# Substitutions in a minibinder against HopJ

The binder covers a largely helical surface, with adjoining loops, on the HopJ type III effector protein of Reinekea marina. It is a 68-residue minibinder with three helices. All structures here are predicted, and effects on binding are computed from them, not measured.

Target sequence: MALRICHLKTERPLPIIYFHWFSGKCRASLTIFIEIYKIMTLKELLAVLHTNPESLVFSQVLEAIDSDFEFTPSAFTNGKVHSQASENQGSCKVFAFANQAGLSQAHTLKLFAEHYTEVLENVNGTSHQNIRAFMKSGWKGISFEKKNVLVKK

Starting binder: SEMFDALADILREVGKRMSLKQLEEAREQFRQIMREILEEMGEEFDDERFDELYEEILEKRREADKNV

Co-folded model of the target and the binder:
């Protein structure tokens, strides 16, 4: 059996050697843990973006990008919002990927997943300033301090 | 127990890949999953310890969501 559990990156070893000691019900429960940890490919991300974007989860978007790219933190400007390399780097990564992939403003916003939904539900709120700024300025407001923020592996 | 700690580490890693809404909705399902596994191994399930773990996971998700 391929040991899919070894991809979970935990500090403690999983009880793999005991897997077949469990009852069928218990093995099904453990399998649920393993299946939830499945990393989405970049190809799958782009397909979901076009077919069912509301199903996206932001951390999984970042993981899909990280699977194909090496990210270098960068300061960046987004309209009137300015971010240092020590902050807002999830936004930096999404903008760098979407820029390189040629995504529209609308598709790029959907990559922010549940955070974009939160902004739409709280139009007058102050959360997620990078999403709100990008809704206003779009691609014209985006610039990165560093070159090569994302480099294909 | 060592088994609880190992399952807790898995749940922490799984939780990093879930939205806050998904975590809130899945809490009782994850409780049952951990209970079933631990009881199969002959261990008594500590609901209070699970609740402390889950609150830790929720709080980390909330902190991560502030700095997108």
């Amino acid at each position: 059996m391929a040991l899919r559990i070894c991809h979970l990156k935990t500090e403690r070893p999983l009880p793999i050697i005991y897997f077949h000691w469990f009852s069928g019900k218990c093995r099904a429960s453990l399998t649920i843990f393993i299946e939830i940890y499945k990393i989405m490919t970049l190809k799958e991300l782009l397909a979901v973006l076009h077919t069912n974007p509301e199903s996206l989860v932001f951390s999984q978007v970042l993981e899909a990008i990280d699977s194909d790219f090496e990210f270098t933190p960068s300061a960046f400007t987004n309209g009137k919002v300015h971010s240092q390399a020590s902050e807002n780097q999830g936004s930096c990564k999404v903008f760098a990927f979407a820029n390189q992939a040629g995504l529209s403003q609308a598709h790029t916003l959907k990559l922010f997943a549940e955070h974009y939904t939160e902004v739409l539900e709280n139009v007058n709120g102050t959360s997620h300033q990078n999403i709100r700024a990008f809704m206003k300025s779009g691609w014209k407001g985006i610039s990165f301090e560093k070159k090569n923020v994302l480099v294909k592996k | 127990s060592e088994m609880f700690d190992a399952l807790a580490d898995i749940l922490r890693e799984v939780g990093k890949r879930m939205s806050l809404k998904q975590l809130e909705e899945a809490r009782e399902q994850f409780r049952q999953i951990m209970r079933e596994i631990l009881e199969e191994m002959g261990e008594e399930f500590d609901d209070e310890r699970f609740d402390e773990l889950y609150e830790e996971i929720l709080e980390k998700r909330r902190e991560a969501d502030k700095n997108v």

Each round alters the baseline, the best design so far, and its substitutions are kept only if they improve on it.

## Round 1: A6E, E13M, V68F

Is predicted binding lower or higher after A6E, E13M and V68F? Higher. At the binder's tip, F68 keeps valine's contacts with target F58, F112, H115 and H128, reaches I131, and adds a backbone hydrogen bond to S91. In helix 1, M13 still meets target Y37, while E6 only grazes target R12. The ring plausibly fills an aromatic pocket better, though its contribution is not isolated. All three substitutions enter the baseline.

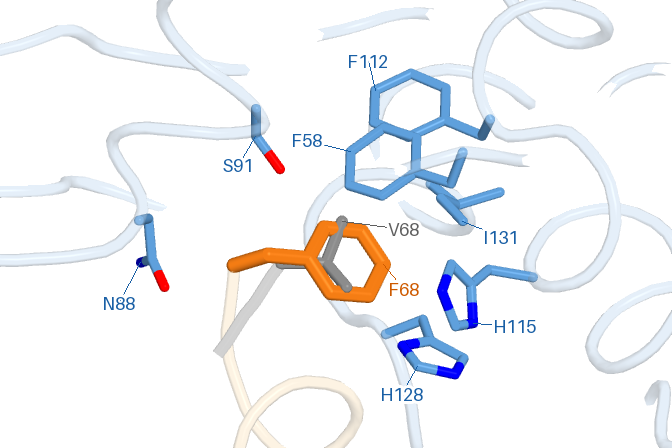
V68F, old side chain gray and new orange, among target F58, F112, H115 and I131 in blue. Throughout, dashed lines are the polar contacts of just the one model drawn; the text follows the consensus of the predictions, so the two can differ.

## Round 2: L11D, Q22Y, E36R

What is the predicted effect of L11D, Q22Y and E36R? Strongly negative. The complex cannot be modelled reliably, so only the old contacts offer clues. Aspartate puts a charge where leucine lay against target F33, and arginine may repel target K25, formerly a salt-bridge partner.

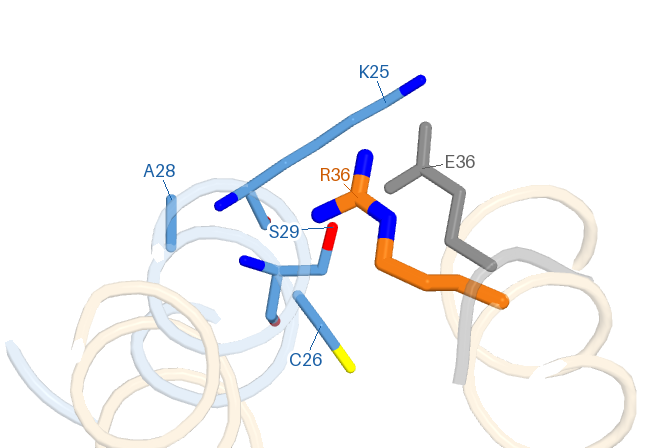
E36R, laid onto the earlier pose, beside target K25, C26 and S29.

## Round 3: E2Y, Q22S, F68Y

Are E2Y, Q22S and F68Y harmful or helpful? Very harmful, the prediction suggests. Binder Y68 gains a hydrogen bond to target H128 but loses I131, while binder Y2 and S22 make no lasting contact. The pocket may accommodate a hydroxyl poorly.

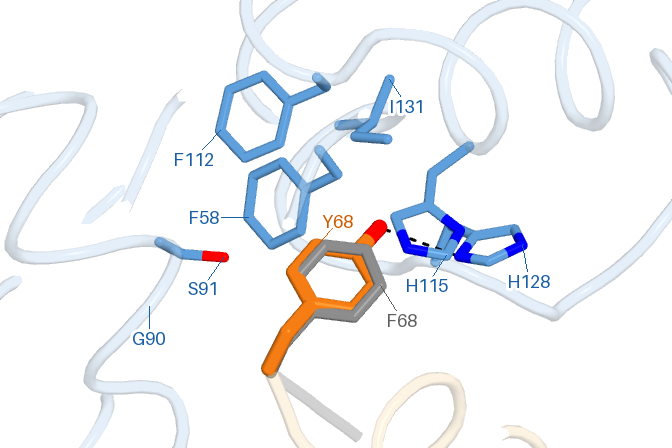
F68Y among target F58, H115, H128 and I131.

## Round 4: R17L, M18V

Does modelled binding rise or fall with R17L and M18V? It falls sharply. Binder R17, ending helix 1, hydrogen-bonds to the backbone of target I36, Y37 and K38 and pairs with E63. Leucine's side chain can do neither. Binder V18 also gives up methionine's contact with target I36, and the binder shifts.

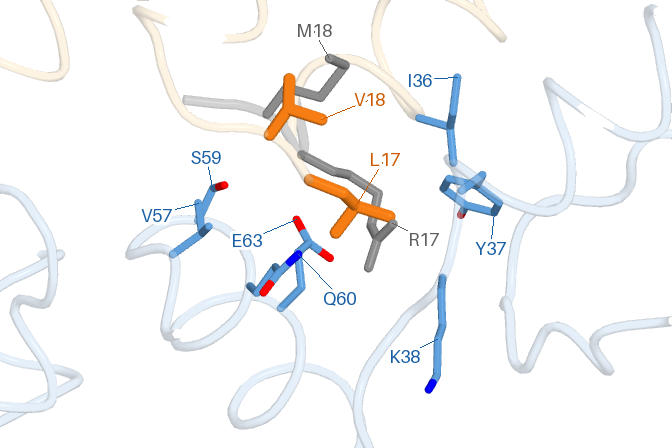
R17L and M18V near target I36, Y37, K38 and E63.

## Round 5: I10H, E36K

What is the computed effect of I10H and E36K? Neutral. Binder H10 trades hydrophobic contacts with target L8, P15 and F33 for a hydrogen bond to Y37. In helix 2, K36 leaves target K25 and S29 for W21. New contacts in the shifted pose may offset the losses.

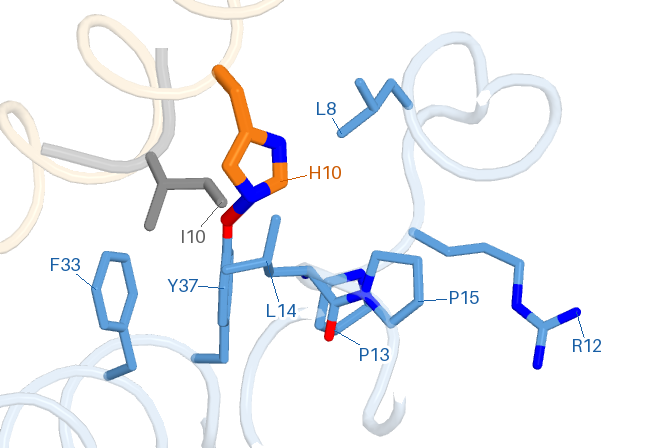
I10H with target L8, P15, F33 and Y37.

## Round 6: E6I, K16D

Do E6I and K16D harm or help predicted binding? Neither, apparently. Binder position 6 goes from marginal contact to nothing steady. Position 16 bonds to target S59 through its own backbone, which may explain why it tolerates a reversed charge.

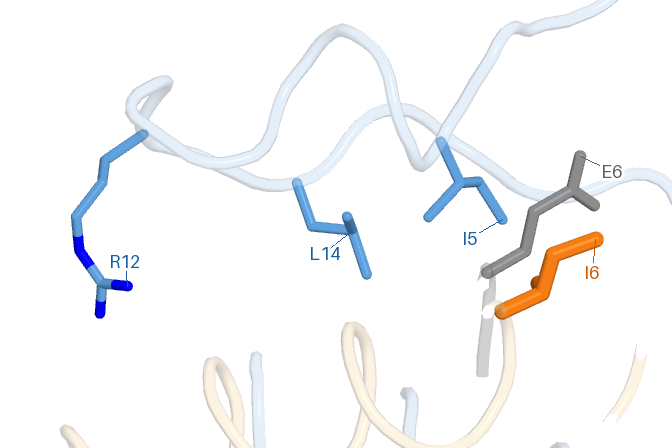
E6I near target I5, R12 and L14.

## Round 7: E2D, E40K, F68L

Is expected binding lower or higher after E2D, E40K and F68L? Much lower, with a different pose. In helix 2, K40 loses glutamate's hydrogen bonds to target S23 and its packing against F22 and C26. The smaller binder L68 loses target F112 and I131. Either loss could matter, whereas binder position 2 stays off the interface.

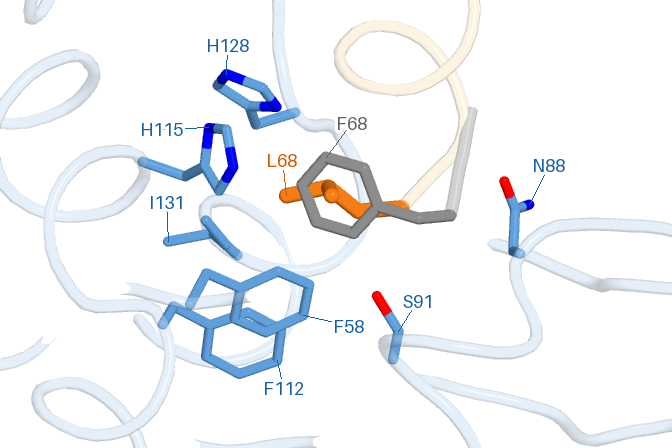
F68L among target F58, F112, H128 and I131.

## Round 8: S19L, F30V

What effect are S19L and F30V predicted to have? A negative one. Binder loop residue L19 adds target V57 to its contact with E114, but V30 in helix 2 no longer reaches target F33 and I36. Losing the large ring may be what moves the binder.

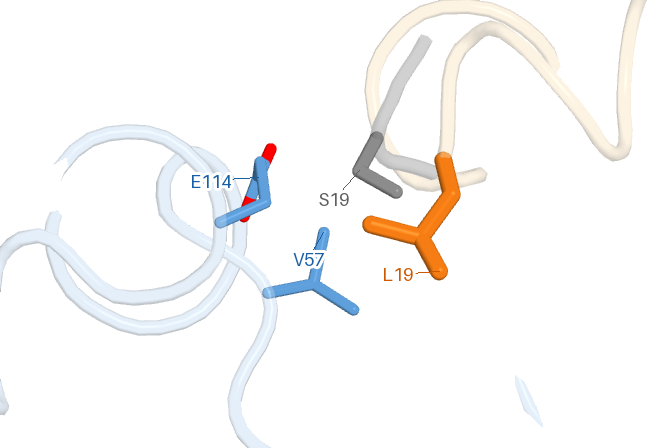
S19L beside target V57 and E114.

## Round 9: E6R, M34Q, E36D

Are E6R, M34Q and E36D harmful or helpful? Neither, as modelled. The binder shifts, and its R6 finds target Y18. Its shorter D36 loses the bonds to target K25 and S29, and its position 34 still just brushes target F33. Gains and losses may cancel.

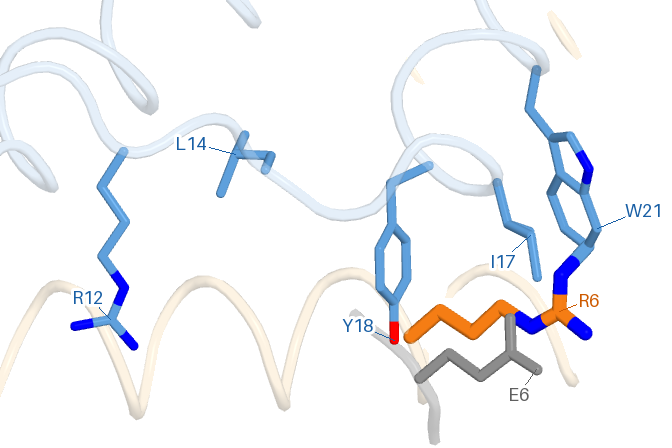
E6R near target R12, L14 and Y18.

## Round 10: I10T, R17Q, I37L

Do I10T, R17Q and I37L lower or raise predicted binding? They lower it. Binder Q17 lacks arginine's hydrogen bonds and its salt bridge to target E63. Binder T10 retains only target F33, and binder L37 loses target F22, C26 and L30. With polar and hydrophobic contacts disappearing together, no single cause stands out.

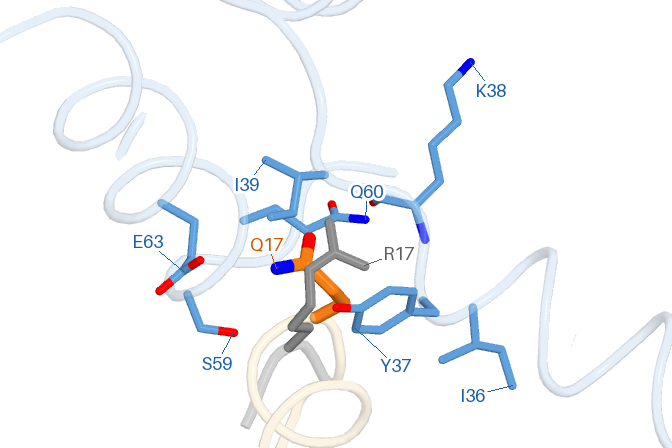
R17Q with target I36, Y37, Q60 and E63.

## Round 11: R17W, E40N, F68N

What is the computed effect of R17W, E40N and F68N? Severely negative, and no trustworthy pose emerges. The binder loses the charge paired with target E63, the carboxylate bonded to S23, and the ring beside F58 and F112. Disturbing three separate anchors is probably too much.

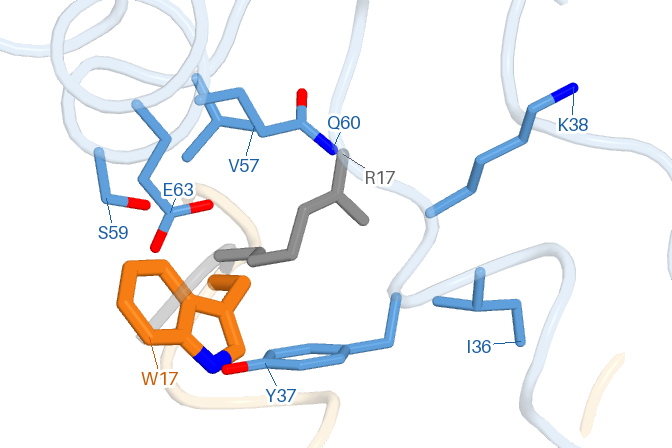
R17W near target Y37, Q60 and E63.

## Round 12: E6D, Q22L

Are E6D and Q22L expected to harm or help? To harm, considerably. Binder position 6 loses faint contacts with target R12 and L14, and binder position 22 one with target V57. The backbone of binder R17 also loses its bond to target S59. These small changes do not explain so large a drop.

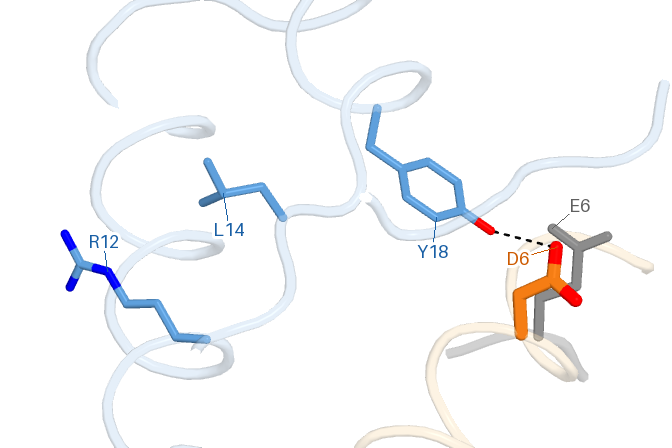
E6D near target R12, L14 and Y18.

## Round 13: K16W, E40D

Is modelled binding lower or higher after K16W and E40D? Essentially the same. Binder W16 keeps its backbone bond to target S59. The shorter binder D40 loses target F22, S23 and C26, and the pose shifts. The contacts leave it unclear why this costs so little.

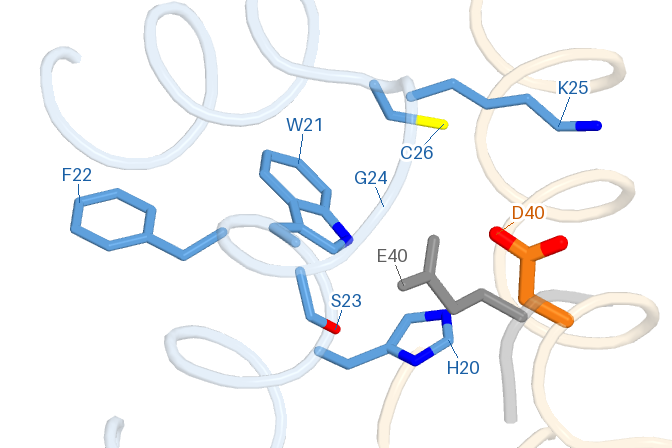
E40D beside target F22, S23 and C26.

## Round 14: V14I, R17K

What is the predicted effect of V14I and R17K? Negative. In helix 1, I14 adds contact with target F33. Binder K17 keeps the salt bridge to target E63 and the bond to the Y37 backbone, but loses those to I36 and K38. Charge alone seems not to replace arginine's branched array of hydrogen-bond donors.

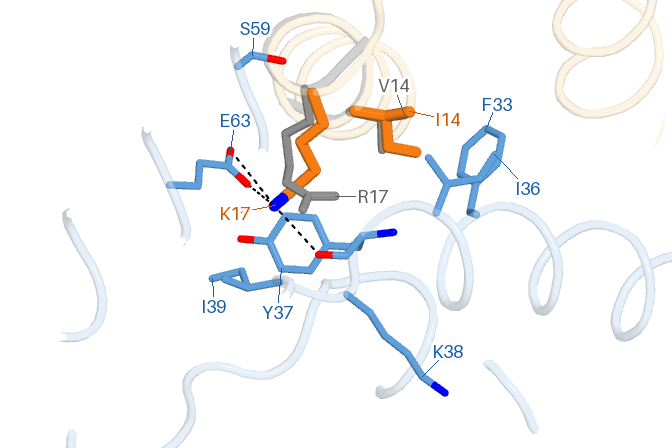
R17K and V14I with target F33, I36, K38 and E63.

## Round 15: E2F, E36V

Are E2F and E36V harmful or helpful? Neither, by prediction. Binder F2 stays off the interface, while binder V36 exchanges bonds to target K25 and S29 for packing against C26. The salt bridge to target K25 appears dispensable.

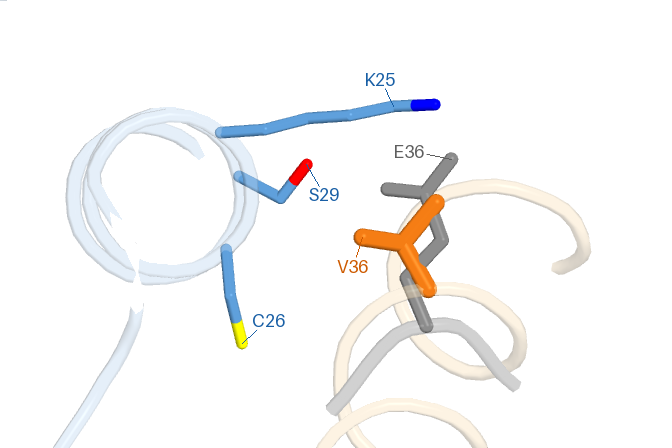
E36V beside target K25, C26 and S29.

## Round 16: R17Q, S19Q

Does computed binding rise or fall with R17Q and S19Q? It falls steeply. Binder Q17 holds only target Q60, while binder Q19 adds target V57. The shifted binder forms salt bridges from its K16 and R61 to target E63 and E114, respectively, but these seemingly cannot replace the arginine's network.

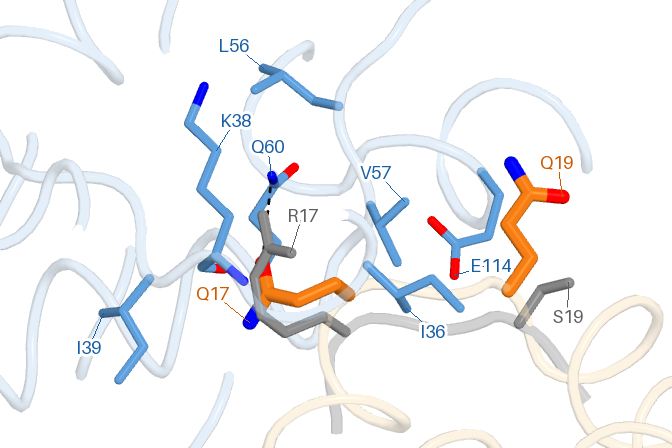
R17Q and S19Q, with the old binder laid onto the new pose, near target V57, Q60 and E114.

## Round 17: F30K, I33A

What is the predicted effect of F30K and I33A? Positive. In helix 2, K30 replaces ring packing with hydrogen bonds to the backbone of target I32 and F33 and a salt bridge to E35. Binder A33 keeps its contacts with target S29, I32 and F33, perhaps letting the helix sit closer. As the pose shifts, binder L7, V14 and Q29 gain target F33, I34 and I32, respectively, although binder V14 and R17 lose target I36. Neither substitution is tested alone, and both enter the baseline.

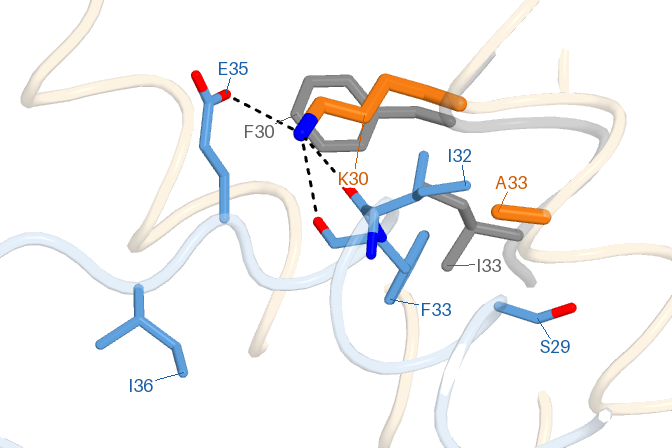
I33A and F30K against target S29, I32, F33 and E35.

## The resulting design

The best design comes from round 17 and carries A6E, E13M, F30K, I33A and V68F. It is predicted to bind far better than the start, with a confidently modelled interface.

Final binder: SEMFDELADILRMVGKRMSLKQLEEAREQKRQAMREILEEMGEEFDDERFDELYEEILEKRREADKNF

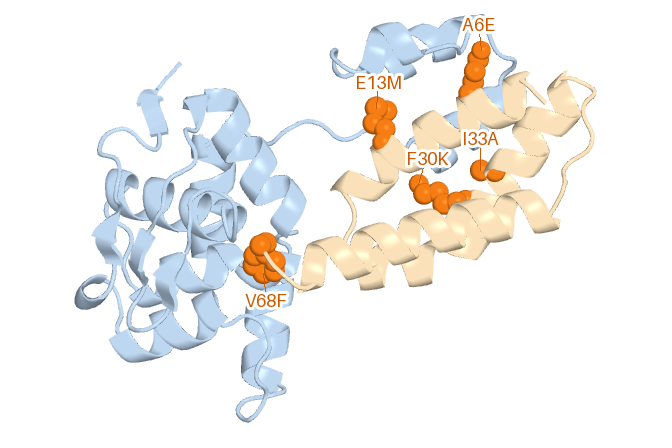
The whole final complex, target pale blue and binder pale orange, with side chains that differ from the start as orange spheres.

## What this target wants from a binder

The predictions favor phenylalanine at binder position 68, in the pocket of target F58, F112, H115, H128 and I131, and arginine at binder position 17, against target Y37, Q60 and E63. Every round replacing either fares worse, though always with other substitutions present.

Around target F33, they favor hydrophobic side chains at binder positions 7, 10, 11, 34 and 37. Nearby, they prefer a small residue at binder position 33 together with a lysine at 30 that reaches the target's backbone and E35.

Binder positions 16 and 36 look more tolerant. Glutamate at 40 bonds to target S23, yet a variant with aspartate holds level. The predictions advise caution over valine at 30, a charge at 11 or loss of the acid at 40, each seen only in losing combinations. Even peripheral changes can be costly, as E6D with Q22L shows.